Student: A tryptophan sits in an acidic loop at this site on the target, a DUF3293 domain-containing protein from Leptospira.

The target sequence is MDSYLKTRYLVFEPNLSIFAESFNPTLDRFLKEHGKKEWAYLTAFNPRSEVISSEKNRRRNDELKQELDGYSIFEGEGKGDDPDWIPESSFLVLGISERKAILLGKKFQQNAILIGRIGCRSKLKFLY

The starting 63-residue minibinder is SNLTPAERRRDEALIRELHQRILRLLKPYYRAVKRGAPPEVPARYHAQILAAFKRAAETQARL

Predicted structure:
Amino acid sequence: MDSYLKTRYLVFEPNLSIFAESFNPTLDRFLKEHGKKEWAYLTAFNPRSEVISSEKNRRRNDELKQELDGYSIFEGEGKGDDPDWIPESSFLVLGISERKAILLGKKFQQNAILIGRIGCRSKLKFLY
Amino acid sequence: SNLTPAERRRDEALIRELHQRILRLLKPYYRAVKRGAPPEVPARYHAQILAAFKRAAETQARL
């Protein structure tokens, strides 16, 4: 399992780096501090992985953010380890159920989302 | 689902392979877009991503 699984799911504040299929004790502490057990890392950028304009991506993320009203969210950016990777502005969402995160990912035509629970490996979940 | 256990394991392995193919294709796709390659180049990579995703979805539907 190669460098492709090394996408960094960055959260700006608090400063966290999340990786797929990995434990993250720092994230676990952050979840505990907020009294939450479930989380997702979501973006509306680039539906079906197609690179689209910055303005369309911004509008799509504004819509996603509206759908996340009521959740504790923290801004971040998904980025591969390749210098040519195109960063995707994203949100860490605390206290969101897997079912709700999947519905939102599908609504915004995402091929996959990152989800997890406190104390568990994160999961890159493909959406059909 | 009317799949045998062996058929189910085969389809699950295919889905994992297709997910890896999608992830591997992102790098050359993004590279082509960012470097301003002729439009057909990133379009070909993106078409392969969509095809792999579609096949994974169809295979998943059998499970």
């Amino acid at each position: 399992m190669d460098s492709y699984l090394k996408t960094r799911y960055l959260v700006f504040e608090p400063n966290l780096s999340i990786f797929a299929e990995s434990f993250n004790p720092t994230l676990d502490r952050f979840l505990k501090e907020h009294g939450k057990k479930e989380w997702a890392y979501l973006t509306a950028f680039n539906p079906r992985s197609e690179v689209i304009s910055s303005e369309k991506n911004r509008r799509r993320n504004d819509e996603l953010k509206q759908e996340l009203d009521g959740y504790s969210i923290f801004e971040g950016e998904g980025k591969g380890d390749d210098p040519d990777w195109i960063p995707e502005s994203s949100f860490l969402v605390l206290g969101i159920s897997e079912r709700k995160a999947i519905l939102l990912g599908k609504k915004f035509q995402q091929n996959a989302i990152l989800i997890g629970r406190i104390g568990c490996r994160s999961k890159l979940k493909f959406l059909y | 689902s009317n799949l045998t256990p062996a058929e189910r394991r085969r389809d699950e392995a295919l889905i994992r392979e297709l997910h890896q193919r999608i992830l591997r294709l992102l790098k050359p796709y993004y590279r082509a877009v960012k470097r301003g390659a002729p439009p057909e180049v990133p379009a070909r990579y993106h078409a392969q991503i969509l095809a792999a995703f579609k096949r994974a979805a169809e295979t998943q539907a059998r499970l």

How does it sit?

Tutor: Binder helix 1 runs past that tryptophan, W85, and the target's D82, D84 and V51. Helix 2 meets the target's R48 and C-terminal end. Every structure and binding effect here is computed, not measured. Each trial is compared with the baseline, the best design so far.

Student: What's the verdict on Q20D+Y30E+F53Q?

Tutor: Very unfavourable, with much weaker predicted binding. No reliable pose emerges. Binder Q20 only grazes target L5, but Y30 lies against target V51, W85 and I86, and F53 against R48, N111, L127 and Y128. Losing those rings plausibly hurts, though the mutations can't be separated.

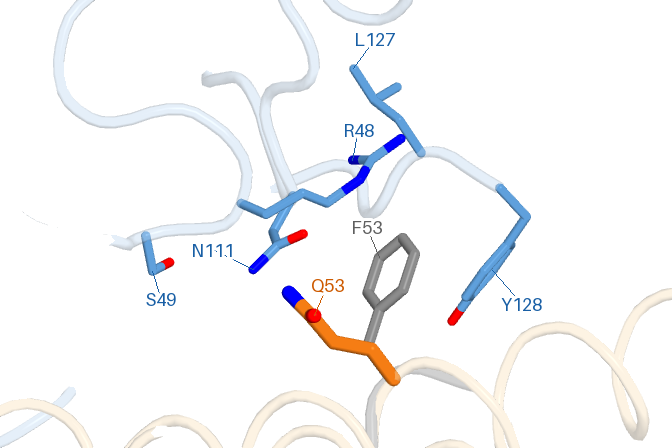
F53Q overlaid on the earlier pose near target R48, N111 and Y128, with the old side chain gray, the new orange and target residues blue. The close-ups each come from a single predicted structure, whose polar contacts are dashed; the description keeps to bonds found in a majority of the models.

Student: Does R55H improve predicted binding?

Tutor: No; predicted binding is neither better nor worse. Neither side chain at this helix 2 position holds a steady target contact.

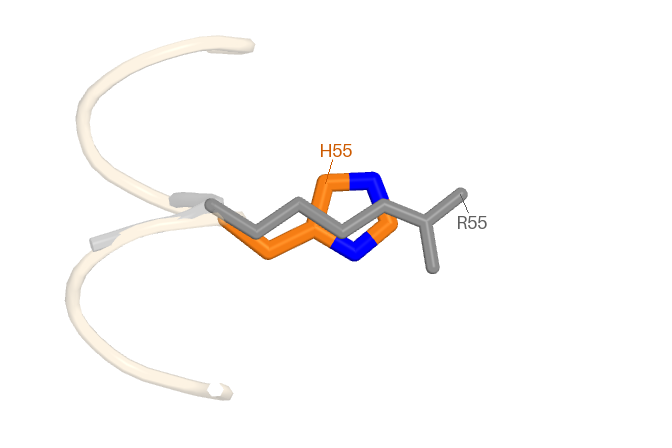
R55H, with no target residue close enough to draw.

Student: Is predicted binding weaker or stronger with L26E+K27L+H46Y?

Tutor: Far weaker, by prediction. Binder position 26 leaves target W85 to hydrogen-bond with S49. L27 reaches W85 but forfeits the salt bridge to target D82, while Y46 keeps the histidine's contacts. Removing a positive charge and adding a negative one near an acidic loop may be the cost.

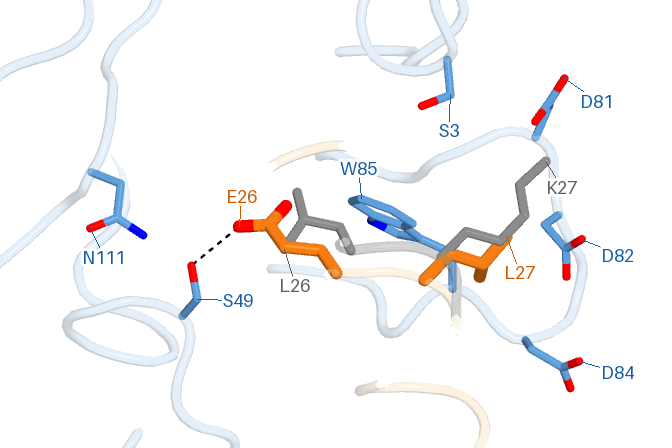
L26E+K27L near target S49, D82, D84 and W85.

Student: Assess whether I15F damages predicted binding.

Tutor: It doesn't; predicted binding improves greatly, and this becomes the baseline. In helix 1, isoleucine only brushes target Y128, whereas phenylalanine rests against F126. The pose shifts: binder H19 trades its hydrogen bond to target Y128 for contact with L124, and binder Q20 hydrogen-bonds to the target's L5 backbone. The gain may owe more to this reseating than to the ring itself.

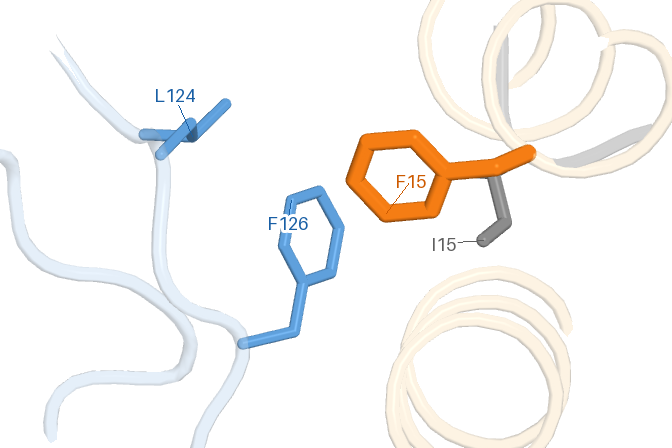
I15F beside target L124 and F126, with the old binder overlaid on the new pose.

Student: What's the verdict on L26K?

Tutor: Neutral, with predicted binding about unchanged. Both residues lean on target W85, presumably because lysine's hydrocarbon stem can stand in for leucine.

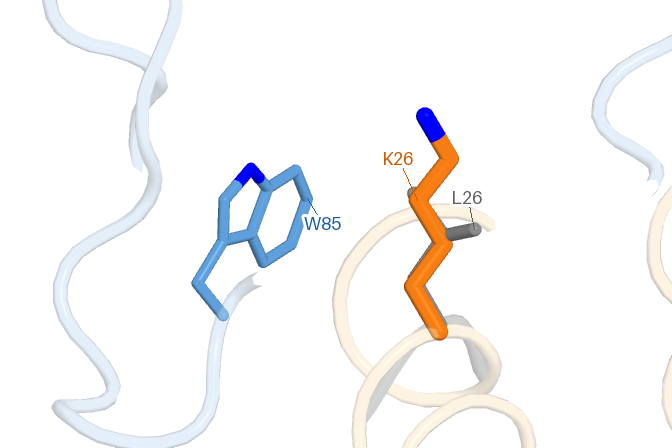
L26K beside target W85.

Student: Is Q20N+L26A+V33T an improvement?

Tutor: No, a predicted regression. The shorter binder N20 hydrogen-bonds to target D2 instead of the L5 backbone, and A26 scarcely reaches target W85. T33 still touches target V51. Lost reach at 20 and 26 is a plausible cause, though neither is isolated.

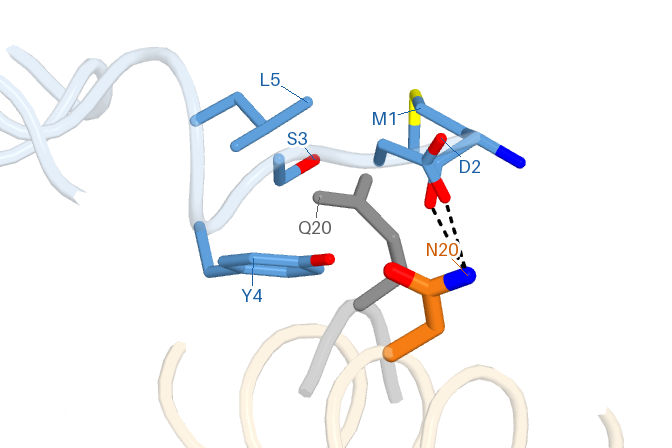
Q20N near target D2, Y4 and L5.

Student: Would P28L make predicted binding weaker or stronger?

Tutor: Probably neither; the predictions are roughly equal. Leucine generally suits a helix better than proline, but neither steadily touches the target here. Binder R31 gains a salt bridge to target D82, without evident benefit.

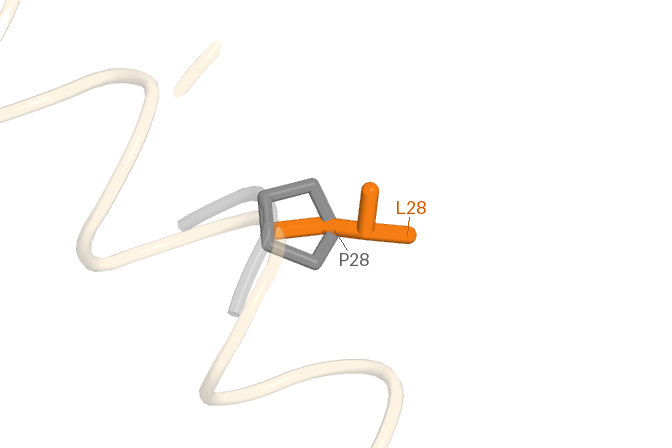
P28L, with no target residue near enough to show.

Student: Assess whether R55H damages computed binding on this baseline.

Tutor: It doesn't; predicted binding is stable. Binder position 55 still has no lasting partner on the target.

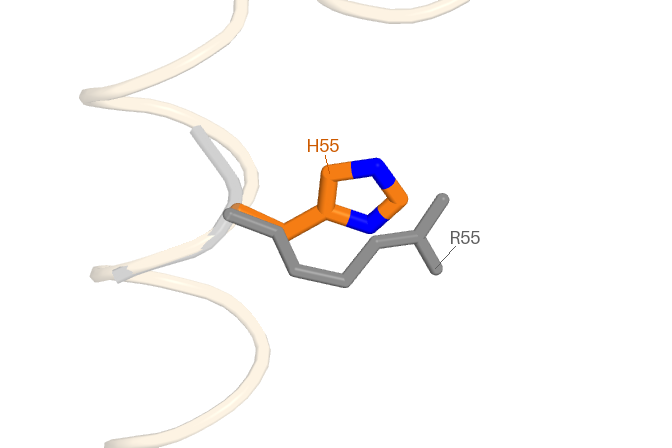
R55H, with no target residue within drawing range.

Student: What's the verdict on F15L+Y30N+Q60D?

Tutor: Strongly unfavourable for predicted binding. The pose moves, and binder L15 loses target F126. N30 only skims the V51 and W85 surface that tyrosine covers. In helix 2, D60 gives up glutamine's hydrogen bonds to the target backbone at L124 and F126; aspartate's side chain normally can't donate them. Any of these losses could contribute.

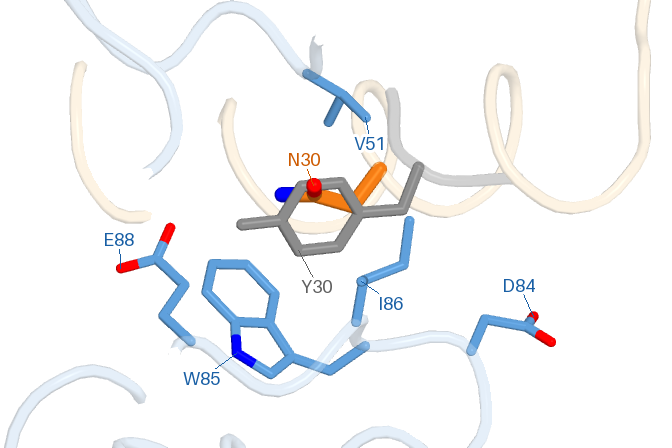
Y30N near target V51, D84, W85 and I86.

Student: Does F15I+L26K+P28L improve modelled binding?

Tutor: Yes, a predicted improvement, and the new baseline. Binder I15 now keeps contact with target F126, so that contact needs no aromatic ring. K26 stays on target W85, L28 stays clear, and binder K27 adds contacts with target L5 and W85. L26K and P28L are each neutral alone, and the contacts don't clearly explain why the combination helps.

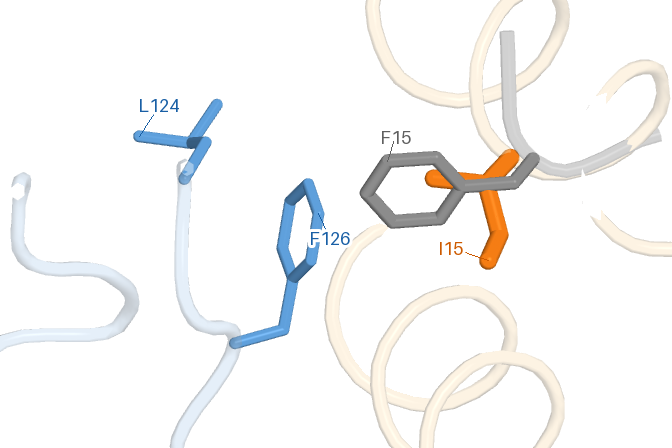
F15I beside target L124 and F126.

Student: Is computed binding weaker or stronger with K26Q+L50Y+F53L?

Tutor: Much weaker, the predictions say. Binder Q26 hardly touches target W85, and binder L23 loses it too. In helix 2, Y50 extends beyond target R48 to N111 and Y128, while L53 keeps N111 and F126 and adds Y128. Those additions may not compensate for loosening around the tryptophan.

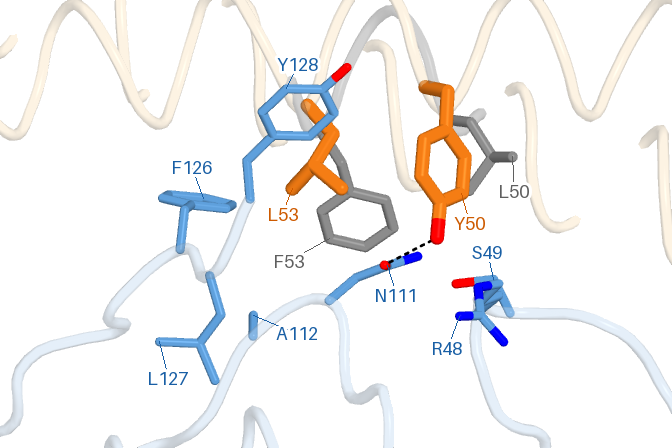
L50Y+F53L near target R48, N111, F126 and Y128.

Student: Assess whether H46R damages predicted binding.

Tutor: It doesn't; computed binding holds steady. Like histidine, this helix 2 arginine hydrogen-bonds to the target's R48 backbone and lies against E50.

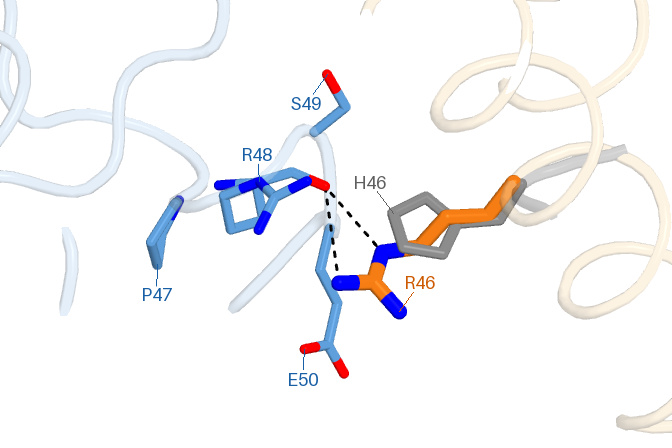
H46R beside target R48, S49 and E50.

Student: What's the verdict on K27R+L50R+A56L?

Tutor: Unfavourable, with weaker predicted binding. Binder R27 keeps the salt bridge to target D82 but loses L5 and W85. R50 replaces a leucine resting on target R48 with a nearby like charge, which probably repels. L56 touches target F126, as alanine does.

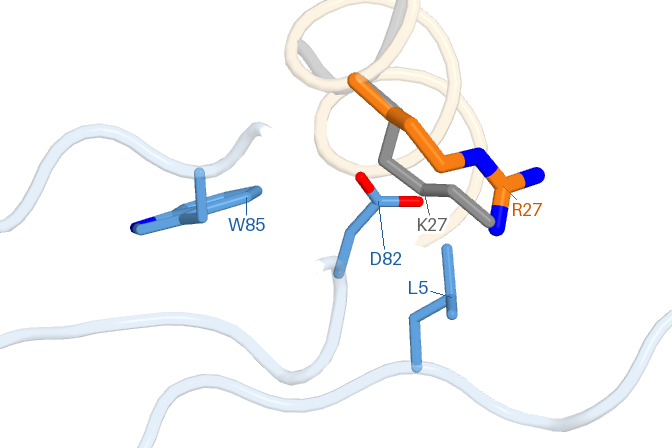
K27R near target L5, D82 and W85.

Student: Is R24K+Y29H+H46N an improvement?

Tutor: No, predicted binding falls. Binder K24 retains target L5, but H29 loses tyrosine's contact with target E50 and its hydrogen bond to the V51 backbone. N46 loses the bond to the target's R48 backbone. The shorter side chains at 29 and 46 seem to loosen the hold on that loop.

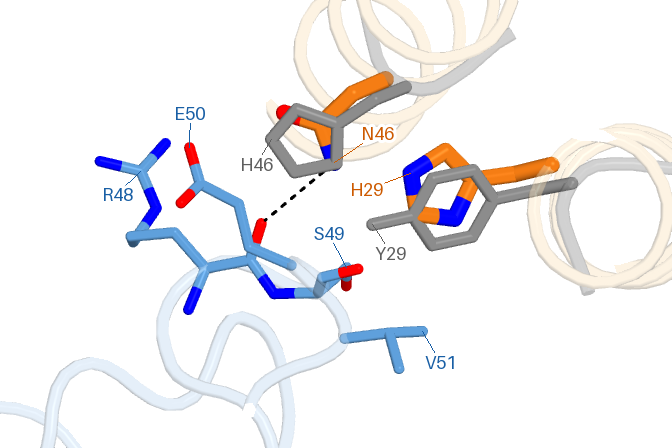
Y29H+H46N beside target R48, S49, E50 and V51.

Student: Would L23Y make modelled binding weaker or stronger?

Tutor: Probably neither, by prediction. Tyrosine keeps leucine's contacts with target L5, K6 and W85 and adds hydrogen bonds to D81 and the Y4 backbone. However, binder Q20 and K27 both lose target L5, so gains and losses may cancel.

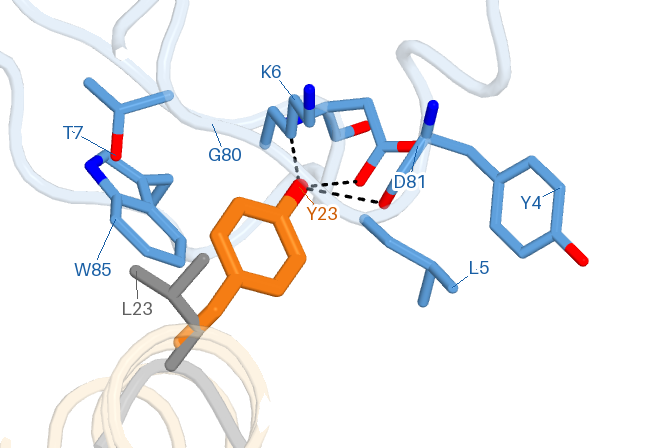
L23Y among target Y4, L5, K6, D81 and W85.

Student: Assess whether Y29E damages computed binding.

Tutor: It does; predicted binding suffers badly. Tyrosine lies along target E50 and V51 and hydrogen-bonds to the V51 backbone, while glutamate holds no steady contact. It likely lacks the needed surface and may be repelled by E50. This lone mutation shows that binder position 29 matters.

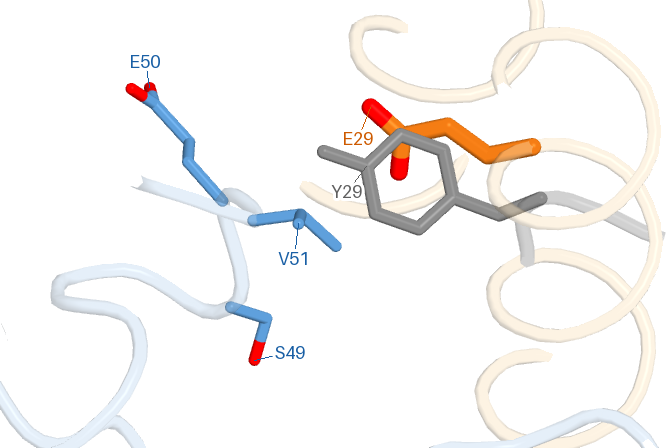
Y29E near target S49, E50 and V51.

Student: What's the verdict on R24I?

Tutor: Neutral in the predictions. Isoleucine touches target L5 as arginine does, suggesting that binder position 24 needs no charge.

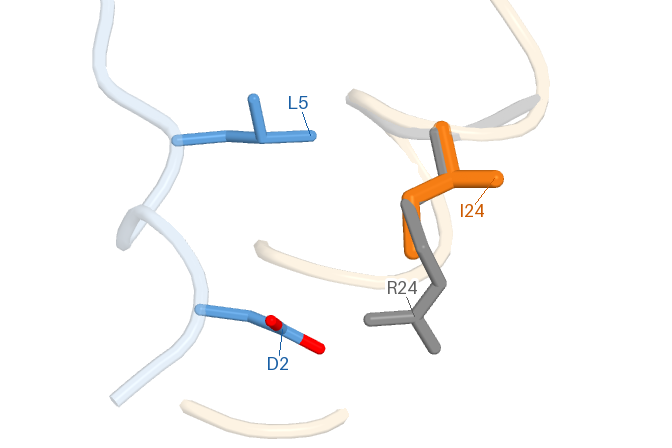
R24I near target D2 and L5.

Student: Does R24W+R31Y+K34A improve predicted binding?

Tutor: No, a large predicted regression, with no dependable pose. In the baseline, binder R31 forms a salt bridge with target D84, and K34 hydrogen-bonds to that residue's backbone. Removing both charges could release the acidic loop, or tryptophan could crowd target L5.

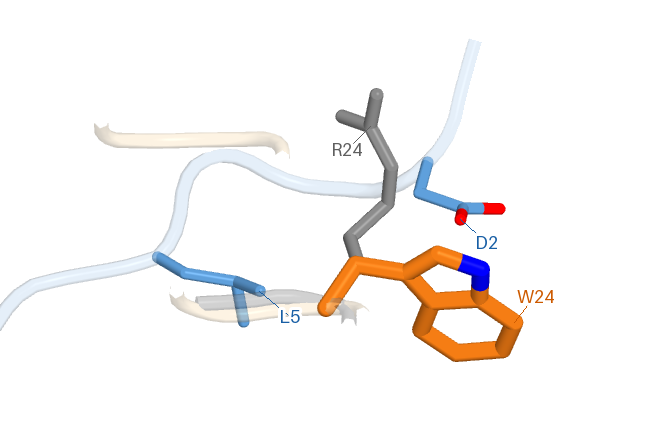
R24W overlaid on the earlier pose near target D2 and L5.

Student: Which design is best overall?

Tutor: The one from the F15I+L26K+P28L trial. Since position 15 returns to isoleucine, it differs from the start only by L26K+P28L, yet its predicted binding is far better and its modelled interface is confident.

Its sequence is SNLTPAERRRDEALIRELHQRILRLKKLYYRAVKRGAPPEVPARYHAQILAAFKRAAETQARL

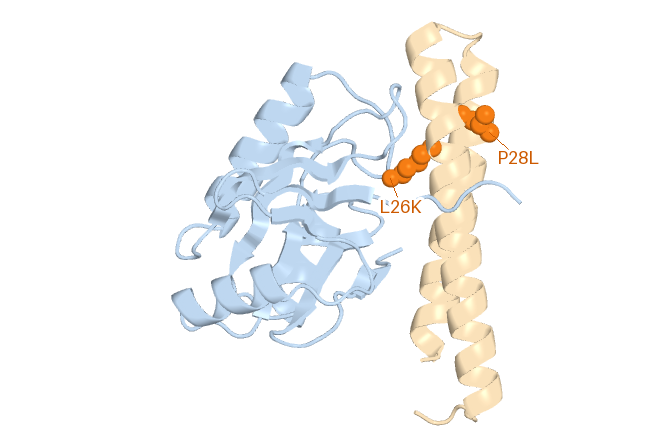
The final complex, target pale blue and binder pale orange, with the side chains changed by L26K+P28L as orange spheres.

Student: So what does this target want from a binder?

Tutor: The predictions favor covering target W85 with long or aromatic side chains, from binder L23, K26, K27 and Y30, and meeting target D82 and D84 with positive ones, from K27, R31 and K34. For the target loop from R48 to V51, they favor tyrosine at binder position 29, the best-isolated preference, and histidine or arginine at 46.

They also favor nonpolar contact with target F126, from binder I15 and F53, and glutamines at 20 and 60 that reach the target's backbone. Binder positions 23, 24, 28 and 55 tolerate the single mutations tried.

Avoid glutamate at binder position 29. On weaker evidence from combined mutations, avoid acids facing the acidic loop, a positive charge at 50 beside target R48, and shortening the side chains that cover W85 or reach the backbone.